# Replacements in an antibody Fv against a RelE/StbE toxin

The target was a RelE/StbE family addiction module toxin from the Terrabacteria group.

Target sequence: MKVVWNNRFKRAFKKLIKKNHELQNKITTVLILLSEDPFTPSLKSHKLTGNLSELWSCSVSYDCRIIFTFSQDKNSEESLIILVDIGSHDEVY

Starting Fv, each chain numbered sequentially: VH: QVQLQQSGAELARPGASVKLSCKASGYTFTDYAISWVKQRTGQGLEWIGENALTMDLIYHNEKFRGKATLTADKSSSTAYVQLSSLTSEDSAVYFCARAVFLGYLDYWGQGTLVTVSA VL: DVLMTQTPLSLPVSLGDQASISCRSSQSLQLAKGINQLEWYLQKPGQSPKLLIYKGSKRASGVPDRFSGSGSGTDFTLKISRVEAEDLGVYYCFQTLHQPRTFGGGTKLEIK

Predicted complex (target, then binder):
Amino acid sequence: MKVVWNNRFKRAFKKLIKKNHELQNKITTVLILLSEDPFTPSLKSHKLTGNLSELWSCSVSYDCRIIFTFSQDKNSEESLIILVDIGSHDEVY
Amino acid sequence: QVQLQQSGAELARPGASVKLSCKASGYTFTDYAISWVKQRTGQGLEWIGENALTMDLIYHNEKFRGKATLTADKSSSTAYVQLSSLTSEDSAVYFCARAVFLGYLDYWGQGTLVTVSA
Amino acid sequence: DVLMTQTPLSLPVSLGDQASISCRSSQSLQLAKGINQLEWYLQKPGQSPKLLIYKGSKRASGVPDRFSGSGSGTDFTLKISRVEAEDLGVYYCFQTLHQPRTFGGGTKLEIK
């Protein structure tokens, strides 16, 4: 799947890794895996409900999650993963 | 067609700095990353680091931290590596390569020869 | 750093022979079941490297089907079913799971 970065995700990601360079490598690994198979068991991906419907969450570490959604590229009909936000449970929910 | 066009050969003295360029065309520059790879004459390949343009982030090989500084100009679709405090150990061919999303290097530039001599 | 060991260092062949090149990593390159962050590149004399295989076994666009990659975890193999003159050069494996990303030392495929 192709992965698309939205601006909210980019800002949150830059803020996180300024505080913790080790987290950069962990996030990179999860993003590679997400692009291959978002439902790989270690990601613990699950769909969100209520006002966050159409959004999904996957695990990076103990207190770090990625919020994403699925979409389709109209021109190529390729499946897309849109990265929406990243952070702790309280920051992204 | 994807192309990475690198700048011409450099001749420099020890202690100087050089800045190498890699101009991308045929794709959306900020959708990919640019890796830099060093090859000394008759030797293997060594990964220097990567400018992950989609994240505005640099992945460093710590061996080259302080030696190689990776930058880019998004308006001209050009990536750069600046090599500082040059020594004879820095004499090599330097390649740029497009990195497909956090992974493999699918298109390579032609390489830039850097020669450091007294 | 993850050490990538290629064998042999030099592989003399006759045209039309099968060739087999090994790459061993000091740490597992398996990201998840069935997913390995291992690539193969060919550098022909006087040229830039070119991608042949990614994710251990997937052929890059335009790569002939005589090239195949296999293996998992720490042990990987590149096979060429019938060597042609255009296949001569140095083959490198490359891992992208662990930082820093590291190349193997190379295997030179050359005519006997």
């Amino acid at each position: 799947m192709k992965v698309v970065w939205n601006n909210r995700f980019k800002r949150a990601f830059k803020k996180l890794i300024k505080k913790n360079h080790e987290l950069q490598n962990k996030i990179t690994t999860v993003l590679i895996l997400l692009s291959e198979d978002p439902f790989t068991p270690s990601l613990k991906s699950h769909k969100l409900t209520g006002n966050l419907s159409e959004l999904w969450s996957c695990s990076v570490s103990y207190d770090c999650r990625i919020i994403f959604t699925f979409s389709q590229d109209k021109n190529s009909e390729e499946s897309l993963i849109i990265l929406v936000d990243i952070g702790s449970h309280d920051e992204v929910y | 067609q994807v192309q990475l066009q690198q700048s011409g050969a450099e001749l420099a003295r020890p202690g100087a700095s050089v800045k190498l360029s890699c101009k991308a065309s045929g794709y959306t520059f900020t959708d990919y990353a640019i890796s830099w790879v060093k090859q000394r004459t008759g030797q293997g390949l060594e990964w220097i680091g990567e400018n992950a343009l989609t994240m505005d982030l640099i992945y460093h090989n710590e061996k080259f931290r302080g030696k190689a500084t990776l930058t880019a100009d998004k308006s001209s679709s050009t990536a750069y590596v600046q090599l500082s405090s040059l020594t004879s150990e820095d004499s090599a061919v330097y390649f740029c390569a497009r990195a497909v999303f956090l992974g493999y290097l699918d298109y390579w530039g032609q390489g830039t020869l850097v020669t450091v001599s007294a | 750093d993850v050490l990538m060991t290629q064998t042999p260092l030099s592989l003399p062949v006759s045209l039309g022979d099968q060739a087999s090149i090994s790459c061993r990593s000091s740490q597992s390159l398996q990201l998840a079941k069935g997913i390995n962050q291992l690539e193969w590149y060919l550098q022909k004399p006087g040229q830039s490297p070119k991608l042949l295989i990614y994710k251990g076994s997937k052929r890059a666009s335009g790569v002939p089907d005589r090239f195949s990659g296999s293996g998992s975890g720490t042990d990987f193999t590149l096979k060429i079913s019938r060597v042609e003159a255009e296949d001569l050069g140095v083959y490198y494996c490359f891992q992208t799971l662990h930082q820093p990303r590291t190349f193997g030392g190379g295997t030179k495929l050359e005519i006997k």

All structures and binding effects described here were predicted by computation, and none was measured at the bench.

## 1. Light-chain Ala32

Proline in place of light-chain Ala32, in CDR-L1, was predicted to stabilize the complex, and this mutant became the incumbent. Alanine had only grazed target Leu33 and Thr40. Proline settled against Thr40, and light-chain Leu97 reached target Ile32. The ring probably added nonpolar surface while stiffening the loop.

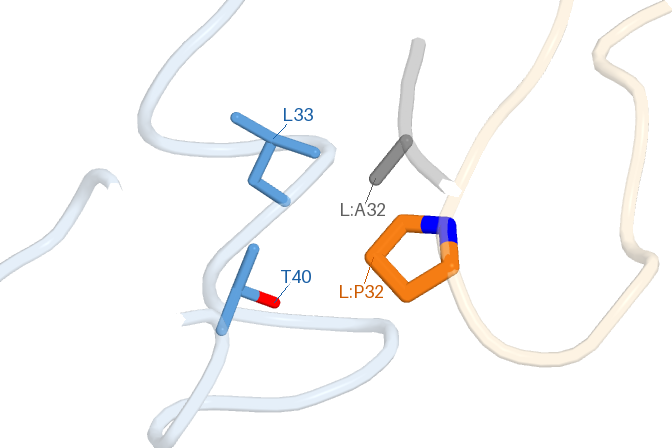
Proline (orange) in place of light-chain Ala32 (gray), with target Leu33 and Thr40 in blue. The close-ups each come from a single predicted structure, whose polar contacts are dashed; the text counts only contacts that most of the models share.

## 2. Heavy-chain Leu57

Tyrosine in place of heavy-chain Leu57, in CDR-H2, scored above the incumbent and was kept. Leucine had rested on target Phe13 and Lys14, whereas tyrosine covered Phe13 and Ile17 and hydrogen-bonded to Gln24. A polar-tipped ring seemed to suit this mixed surface, outweighing losses elsewhere that included a backbone hydrogen bond between heavy-chain Thr54 and target Lys10.

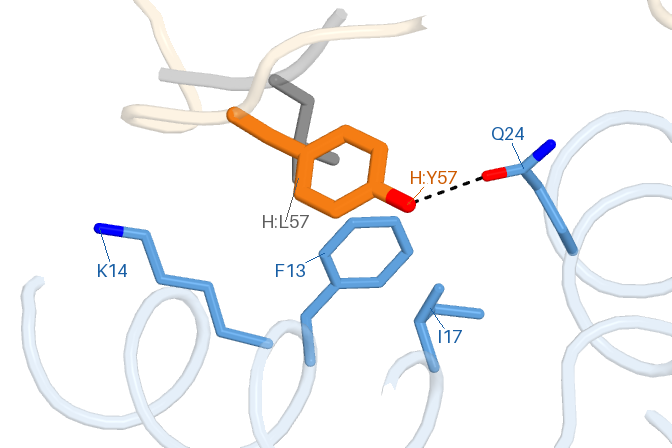
Tyrosine in place of heavy-chain Leu57, with target Phe13, Lys14, Ile17 and Gln24.

## 3. Heavy-chain Tyr57

Proline in place of heavy-chain Tyr57 gave a poorer predicted binder and was discarded. It retained target Phe13 but lost Ile17 and the Gln24 hydrogen bond, presumably for lack of reach. Recovering the bond between heavy-chain Thr54 and target Lys10 did not compensate.

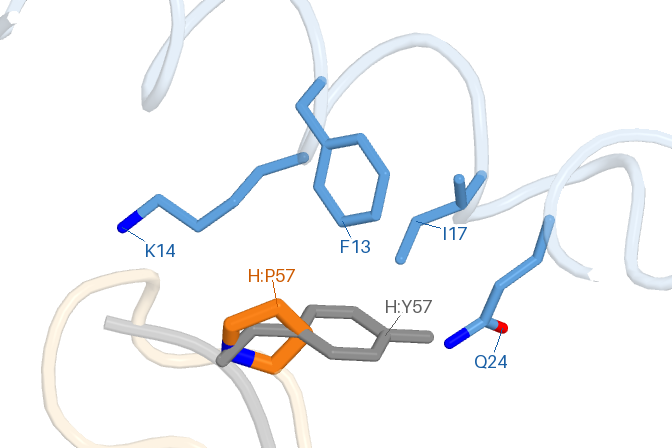
Proline in place of heavy-chain Tyr57, with target Phe13, Lys14, Ile17 and Gln24.

## 4. Heavy-chain Thr54 and light-chain Lys33

Proline in place of heavy-chain Thr54, together with asparagine in place of light-chain Lys33, was computed to be favorable, and both were carried forward. In CDR-H2, threonine's packing against target Trp5 gave way to faint contact with Trp5 and Lys10. In CDR-L1, a salt bridge to target Asp37 was exchanged for contact with target Leu33, while light-chain Pro32 gained target Ser42. Neither replacement could be credited alone.

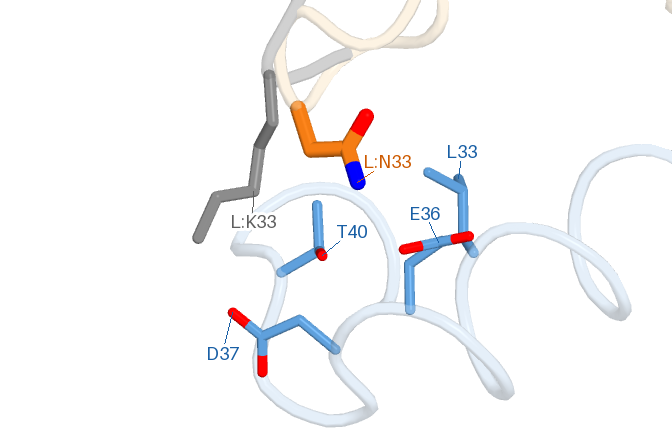
Asparagine in place of light-chain Lys33, with target Leu33, Glu36, Asp37 and Thr40.

## 5. Heavy-chain Met55 and Leu102

With isoleucine in place of heavy-chain Met55 and threonine in place of heavy-chain Leu102, the mutant scored far below the incumbent and was dropped. Isoleucine preserved contact with target Trp5 and Phe13 and added a backbone hydrogen bond to Lys14. In CDR-H3, leucine had covered target Thr28, Leu31 and Ile32, but threonine merely brushed Ile32. Heavy-chain Asp56 and Tyr59 also lost polar links to target Lys10 and Thr28, respectively. Reduced hydrophobic burial was a plausible cause, though the replacements were not separated.

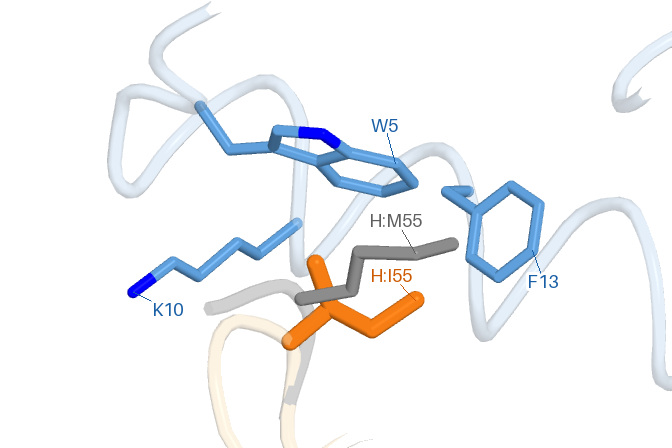
Isoleucine in place of heavy-chain Met55, with target Trp5, Lys10 and Phe13.

## 6. Heavy-chain Ile58

Valine in place of heavy-chain Ile58 scored about level with the incumbent, which stood. Neither residue at this CDR-H2 position engaged the target steadily, so the small trim probably mattered little.

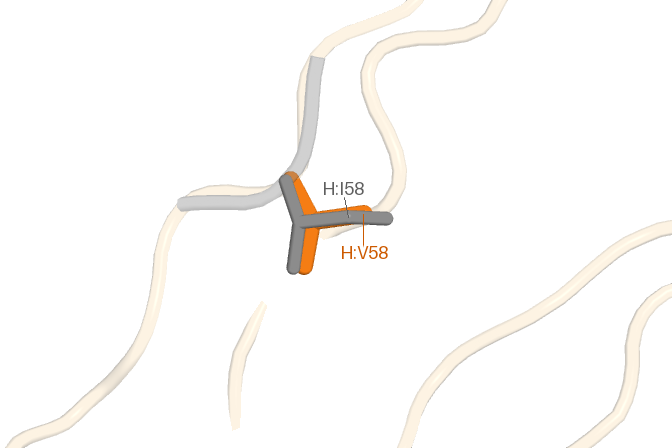
Valine in place of heavy-chain Ile58, with no target residue near enough to draw.

## 7. Light-chain Leu31

Isoleucine in place of light-chain Leu31, in CDR-L1, was computed to be roughly neutral and was not adopted. It kept target Ile32 and Leu33 and added Thr29, but light-chain Gln99 lost its packing against target Asn25. Gain and loss may have cancelled.

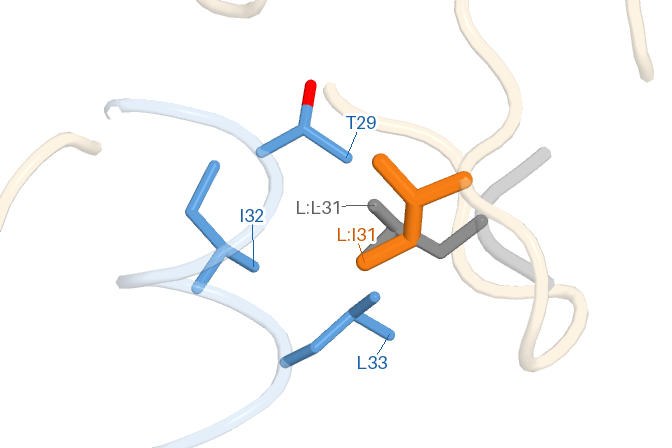
Isoleucine in place of light-chain Leu31, with target Thr29, Ile32 and Leu33.

## 8. Light-chain Lys55

Leucine in place of light-chain Lys55, in CDR-L2, was predicted to destabilize the complex severely, so lysine stayed. Its salt bridge with target Glu36 gave way to a glancing contact, likely leaving the carboxylate without a charged partner.

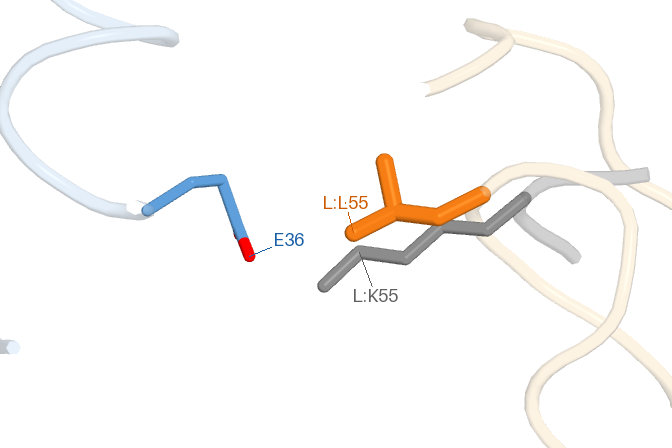
Leucine in place of light-chain Lys55, with target Glu36.

## 9. Heavy-chain Asp56

Tyrosine in place of heavy-chain Asp56, in CDR-H2, was far inferior by the score and was rejected. Aspartate had made a salt bridge with target Lys10 and a backbone hydrogen bond to Lys14. Tyrosine only lay against Lys10, suggesting that a bulky, neutral ring fitted poorly beside these lysines.

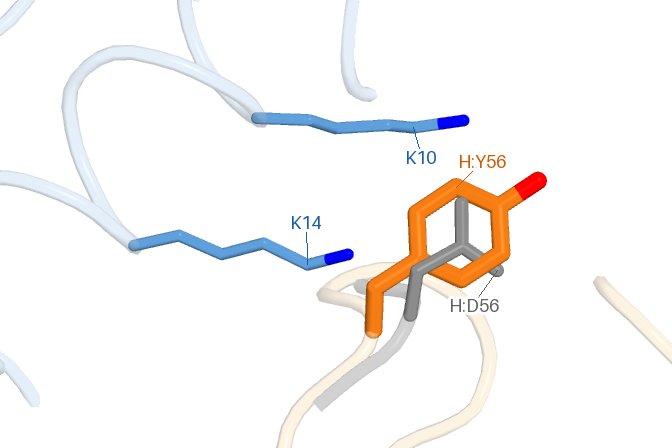
Tyrosine in place of heavy-chain Asp56, with target Lys10 and Lys14.

## 10. Light-chain Gln99

Phenylalanine in place of light-chain Gln99, in CDR-L3, made a better predicted binder and the new incumbent. Glutamine had engaged target Asn25 through packing and a backbone hydrogen bond, while phenylalanine leaned on Thr28. Burying the threonine's nonpolar surface may have repaid both that loss and the parting of light-chain Leu31 from target Ile32.

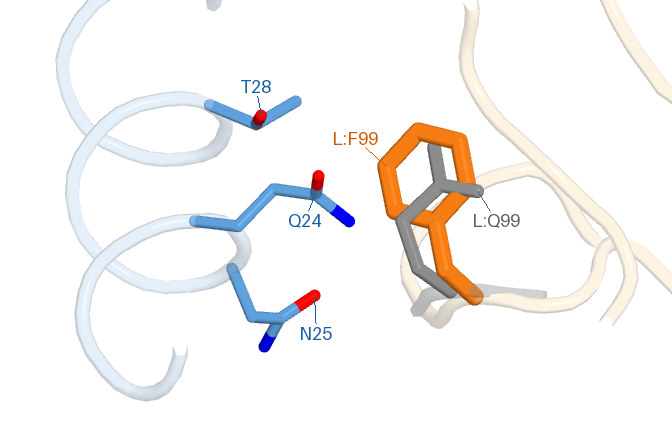
Phenylalanine in place of light-chain Gln99, with target Gln24, Asn25 and Thr28.

## 11. Heavy-chain Pro54 and Phe101

Tryptophan in place of heavy-chain Pro54, combined with threonine in place of heavy-chain Phe101, was computed to be unfavorable, and neither was kept. Tryptophan gained packing and a backbone hydrogen bond at target Trp5. In CDR-H3, phenylalanine had spanned target Val3, Trp5, Leu31 and Ser35, whereas threonine scarcely reached Trp5. A small polar residue may have suited that largely hydrophobic patch poorly, but the added tryptophan could also have contributed.

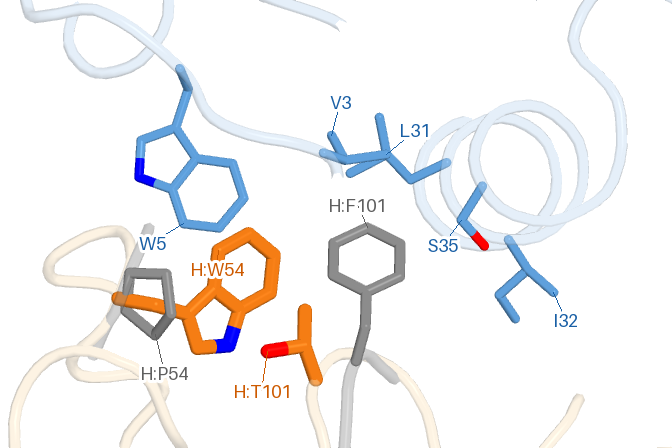
Threonine and tryptophan in place of heavy-chain Phe101 and Pro54, respectively, with target Val3, Trp5, Leu31, Ile32 and Ser35.

## 12. Light-chain Leu97

Asparagine in place of light-chain Leu97, in CDR-L3, left the score essentially unchanged, and leucine remained. The position gave up only a marginal contact with target Thr29. Elsewhere, light-chain Phe99 gained a backbone hydrogen bond to target Asn25 and heavy-chain Tyr57 lost packing against target Gln24, apparently an even trade.

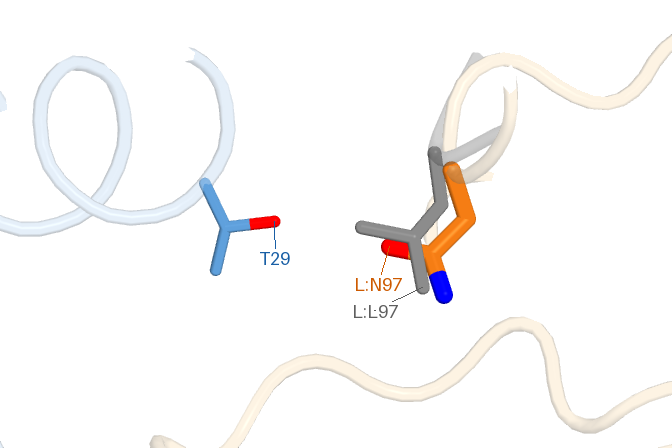
Asparagine in place of light-chain Leu97, with target Thr29.

## 13. Heavy-chain Phe101

Leucine in place of heavy-chain Phe101 was a comparable predicted binder and did not displace the incumbent. It held target Trp5 but released Val3, Leu31 and Ser35, and heavy-chain Tyr57 again lost packing against target Gln24. The contacts did not explain this tolerance, unless hydrophobic cover of Trp5 was what mainly counted.

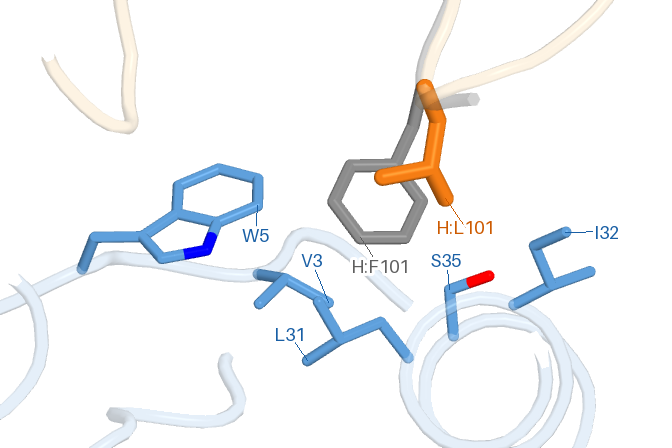
Leucine in place of heavy-chain Phe101, with target Val3, Trp5, Leu31, Ile32 and Ser35.

## 14. Heavy-chain Tyr57 and light-chain Asn33

Serine in place of heavy-chain Tyr57, with glutamine in place of light-chain Asn33, scored far below the incumbent, and both were discarded. Serine lost target Gln24 and only skimmed Phe13, Lys14 and Ile17. Glutamine exchanged target Leu33 for Thr40, and heavy-chain Asp56 traded its hydrogen bond to target Lys14 for packing. Given mutant 3, removing the ring was the likelier cause, although it was not isolated here.

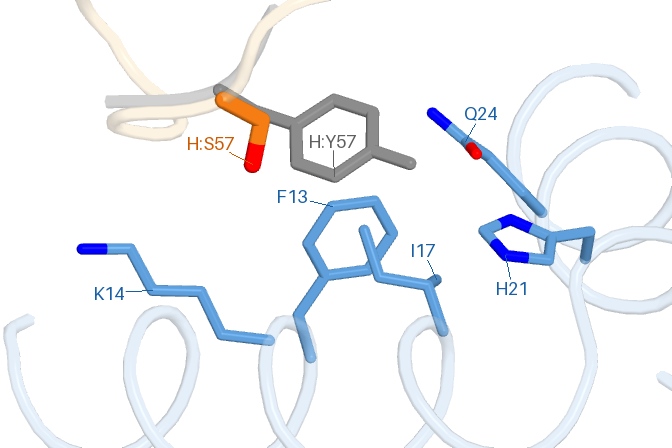
Serine in place of heavy-chain Tyr57, with target Phe13, Lys14, Ile17, His21 and Gln24.

## 15. Heavy-chain Asp31 and Asp56

Serine in place of heavy-chain Asp31 and phenylalanine in place of heavy-chain Asp56 were together predicted to destabilize the complex and were set aside. In CDR-H1, a salt bridge to target Lys2 became a hydrogen bond. Phenylalanine lost aspartate's polar links to target Lys10 and Lys14, while heavy-chain Met55 and Tyr57 lost target Phe13 and Gln24, respectively. Aromatic bulk may have disturbed CDR-H2, though each replacement's share remained unknown.

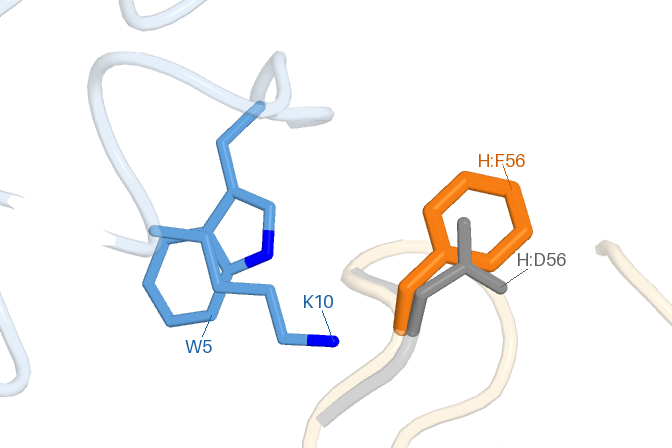
Phenylalanine in place of heavy-chain Asp56, with target Trp5 and Lys10 and the old binder overlaid on the new pose.

## 16. Heavy-chain Tyr57

Valine in place of heavy-chain Tyr57 was computed to be strongly unfavorable, so tyrosine stayed. Valine contacted target Phe13 but neither Ile17 nor Gln24. Hydrophobicity alone appeared insufficient without tyrosine's length and hydrogen bonding.

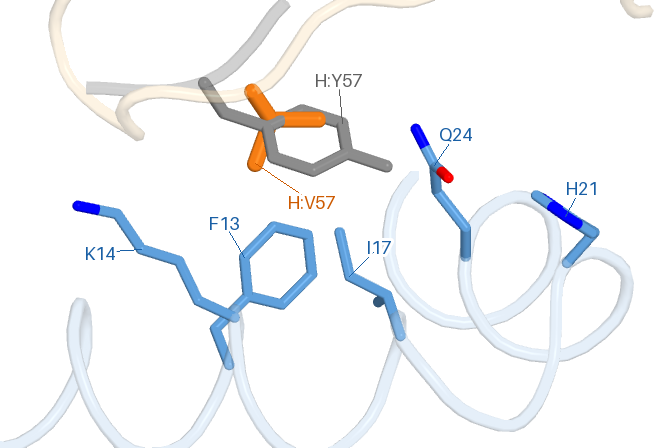
Valine in place of heavy-chain Tyr57, with target Phe13, Lys14, Ile17, His21 and Gln24.

## 17. Heavy-chain Ala52 and light-chain His98

Phenylalanine in place of heavy-chain Ala52, with isoleucine in place of light-chain His98, was superior by the score, and both were kept. Neither original residue had made steady contact. Now phenylalanine, in CDR-H2, met target Trp5, and isoleucine, in CDR-L3, met target Asn25. Heavy-chain Pro54 and Met55 gained backbone hydrogen bonds to target Lys10 and Lys14, respectively, and Met55 reached target Phe9. Together these gains apparently outweighed losses that included the salt bridges of heavy-chain Asp31 and Asp56.

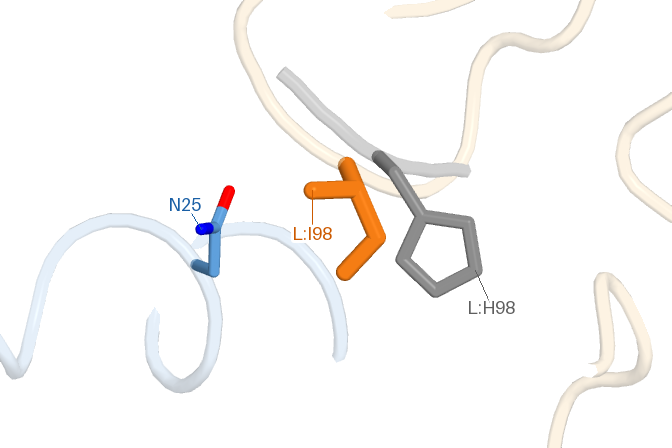
Isoleucine in place of light-chain His98, with target Asn25.

## The final design

Mutant 17 was the best overall and a far better predicted binder than the starting Fv. It had acquired heavy-chain Phe52, Pro54 and Tyr57 and light-chain Pro32, Asn33, Ile98 and Phe99, and its interface was modelled with confidence.

Final sequence: VH: QVQLQQSGAELARPGASVKLSCKASGYTFTDYAISWVKQRTGQGLEWIGENFLPMDYIYHNEKFRGKATLTADKSSSTAYVQLSSLTSEDSAVYFCARAVFLGYLDYWGQGTLVTVSA VL: DVLMTQTPLSLPVSLGDQASISCRSSQSLQLPNGINQLEWYLQKPGQSPKLLIYKGSKRASGVPDRFSGSGSGTDFTLKISRVEAEDLGVYYCFQTLIFPRTFGGGTKLEIK

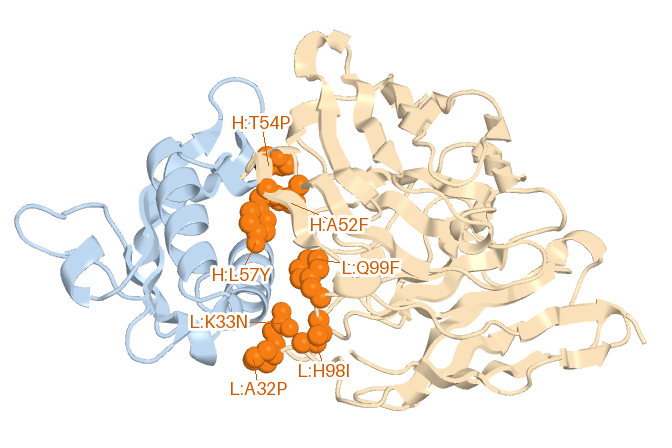
The final complex, with the target pale blue, the binder pale orange and side chains that differ from the start as orange spheres.

## What the predictions favored

The predictions favored hydrophobic cover of target Trp5 and the nearby helices, supported by selected polar contacts. Heavy-chain position 57 preferred tyrosine, which spanned target Phe13 and Ile17 and bonded to Gln24. Heavy-chain Phe52, Pro54, Met55 and Phe101 gathered around target Trp5, with leucine tolerated at 101, while heavy-chain Leu102 covered target Thr28, Leu31 and Ile32.

On the light chain, the predictions favored a positive charge at 55, facing target Glu36, along with proline at 32 and an aromatic ring at 99, against target Thr28. Light-chain Asn33 and Ile98, like heavy-chain Phe52 and Pro54, were supported only as members of pairs.

The predictions argued against smaller residues at heavy-chain 57 and against replacing light-chain Lys55 with a nonpolar residue. Heavy-chain 56 preferred aspartate to aromatic rings, even though its salt bridge was absent from the final model. Threonine at heavy-chain 101 or 102 was also suspect, on paired evidence only.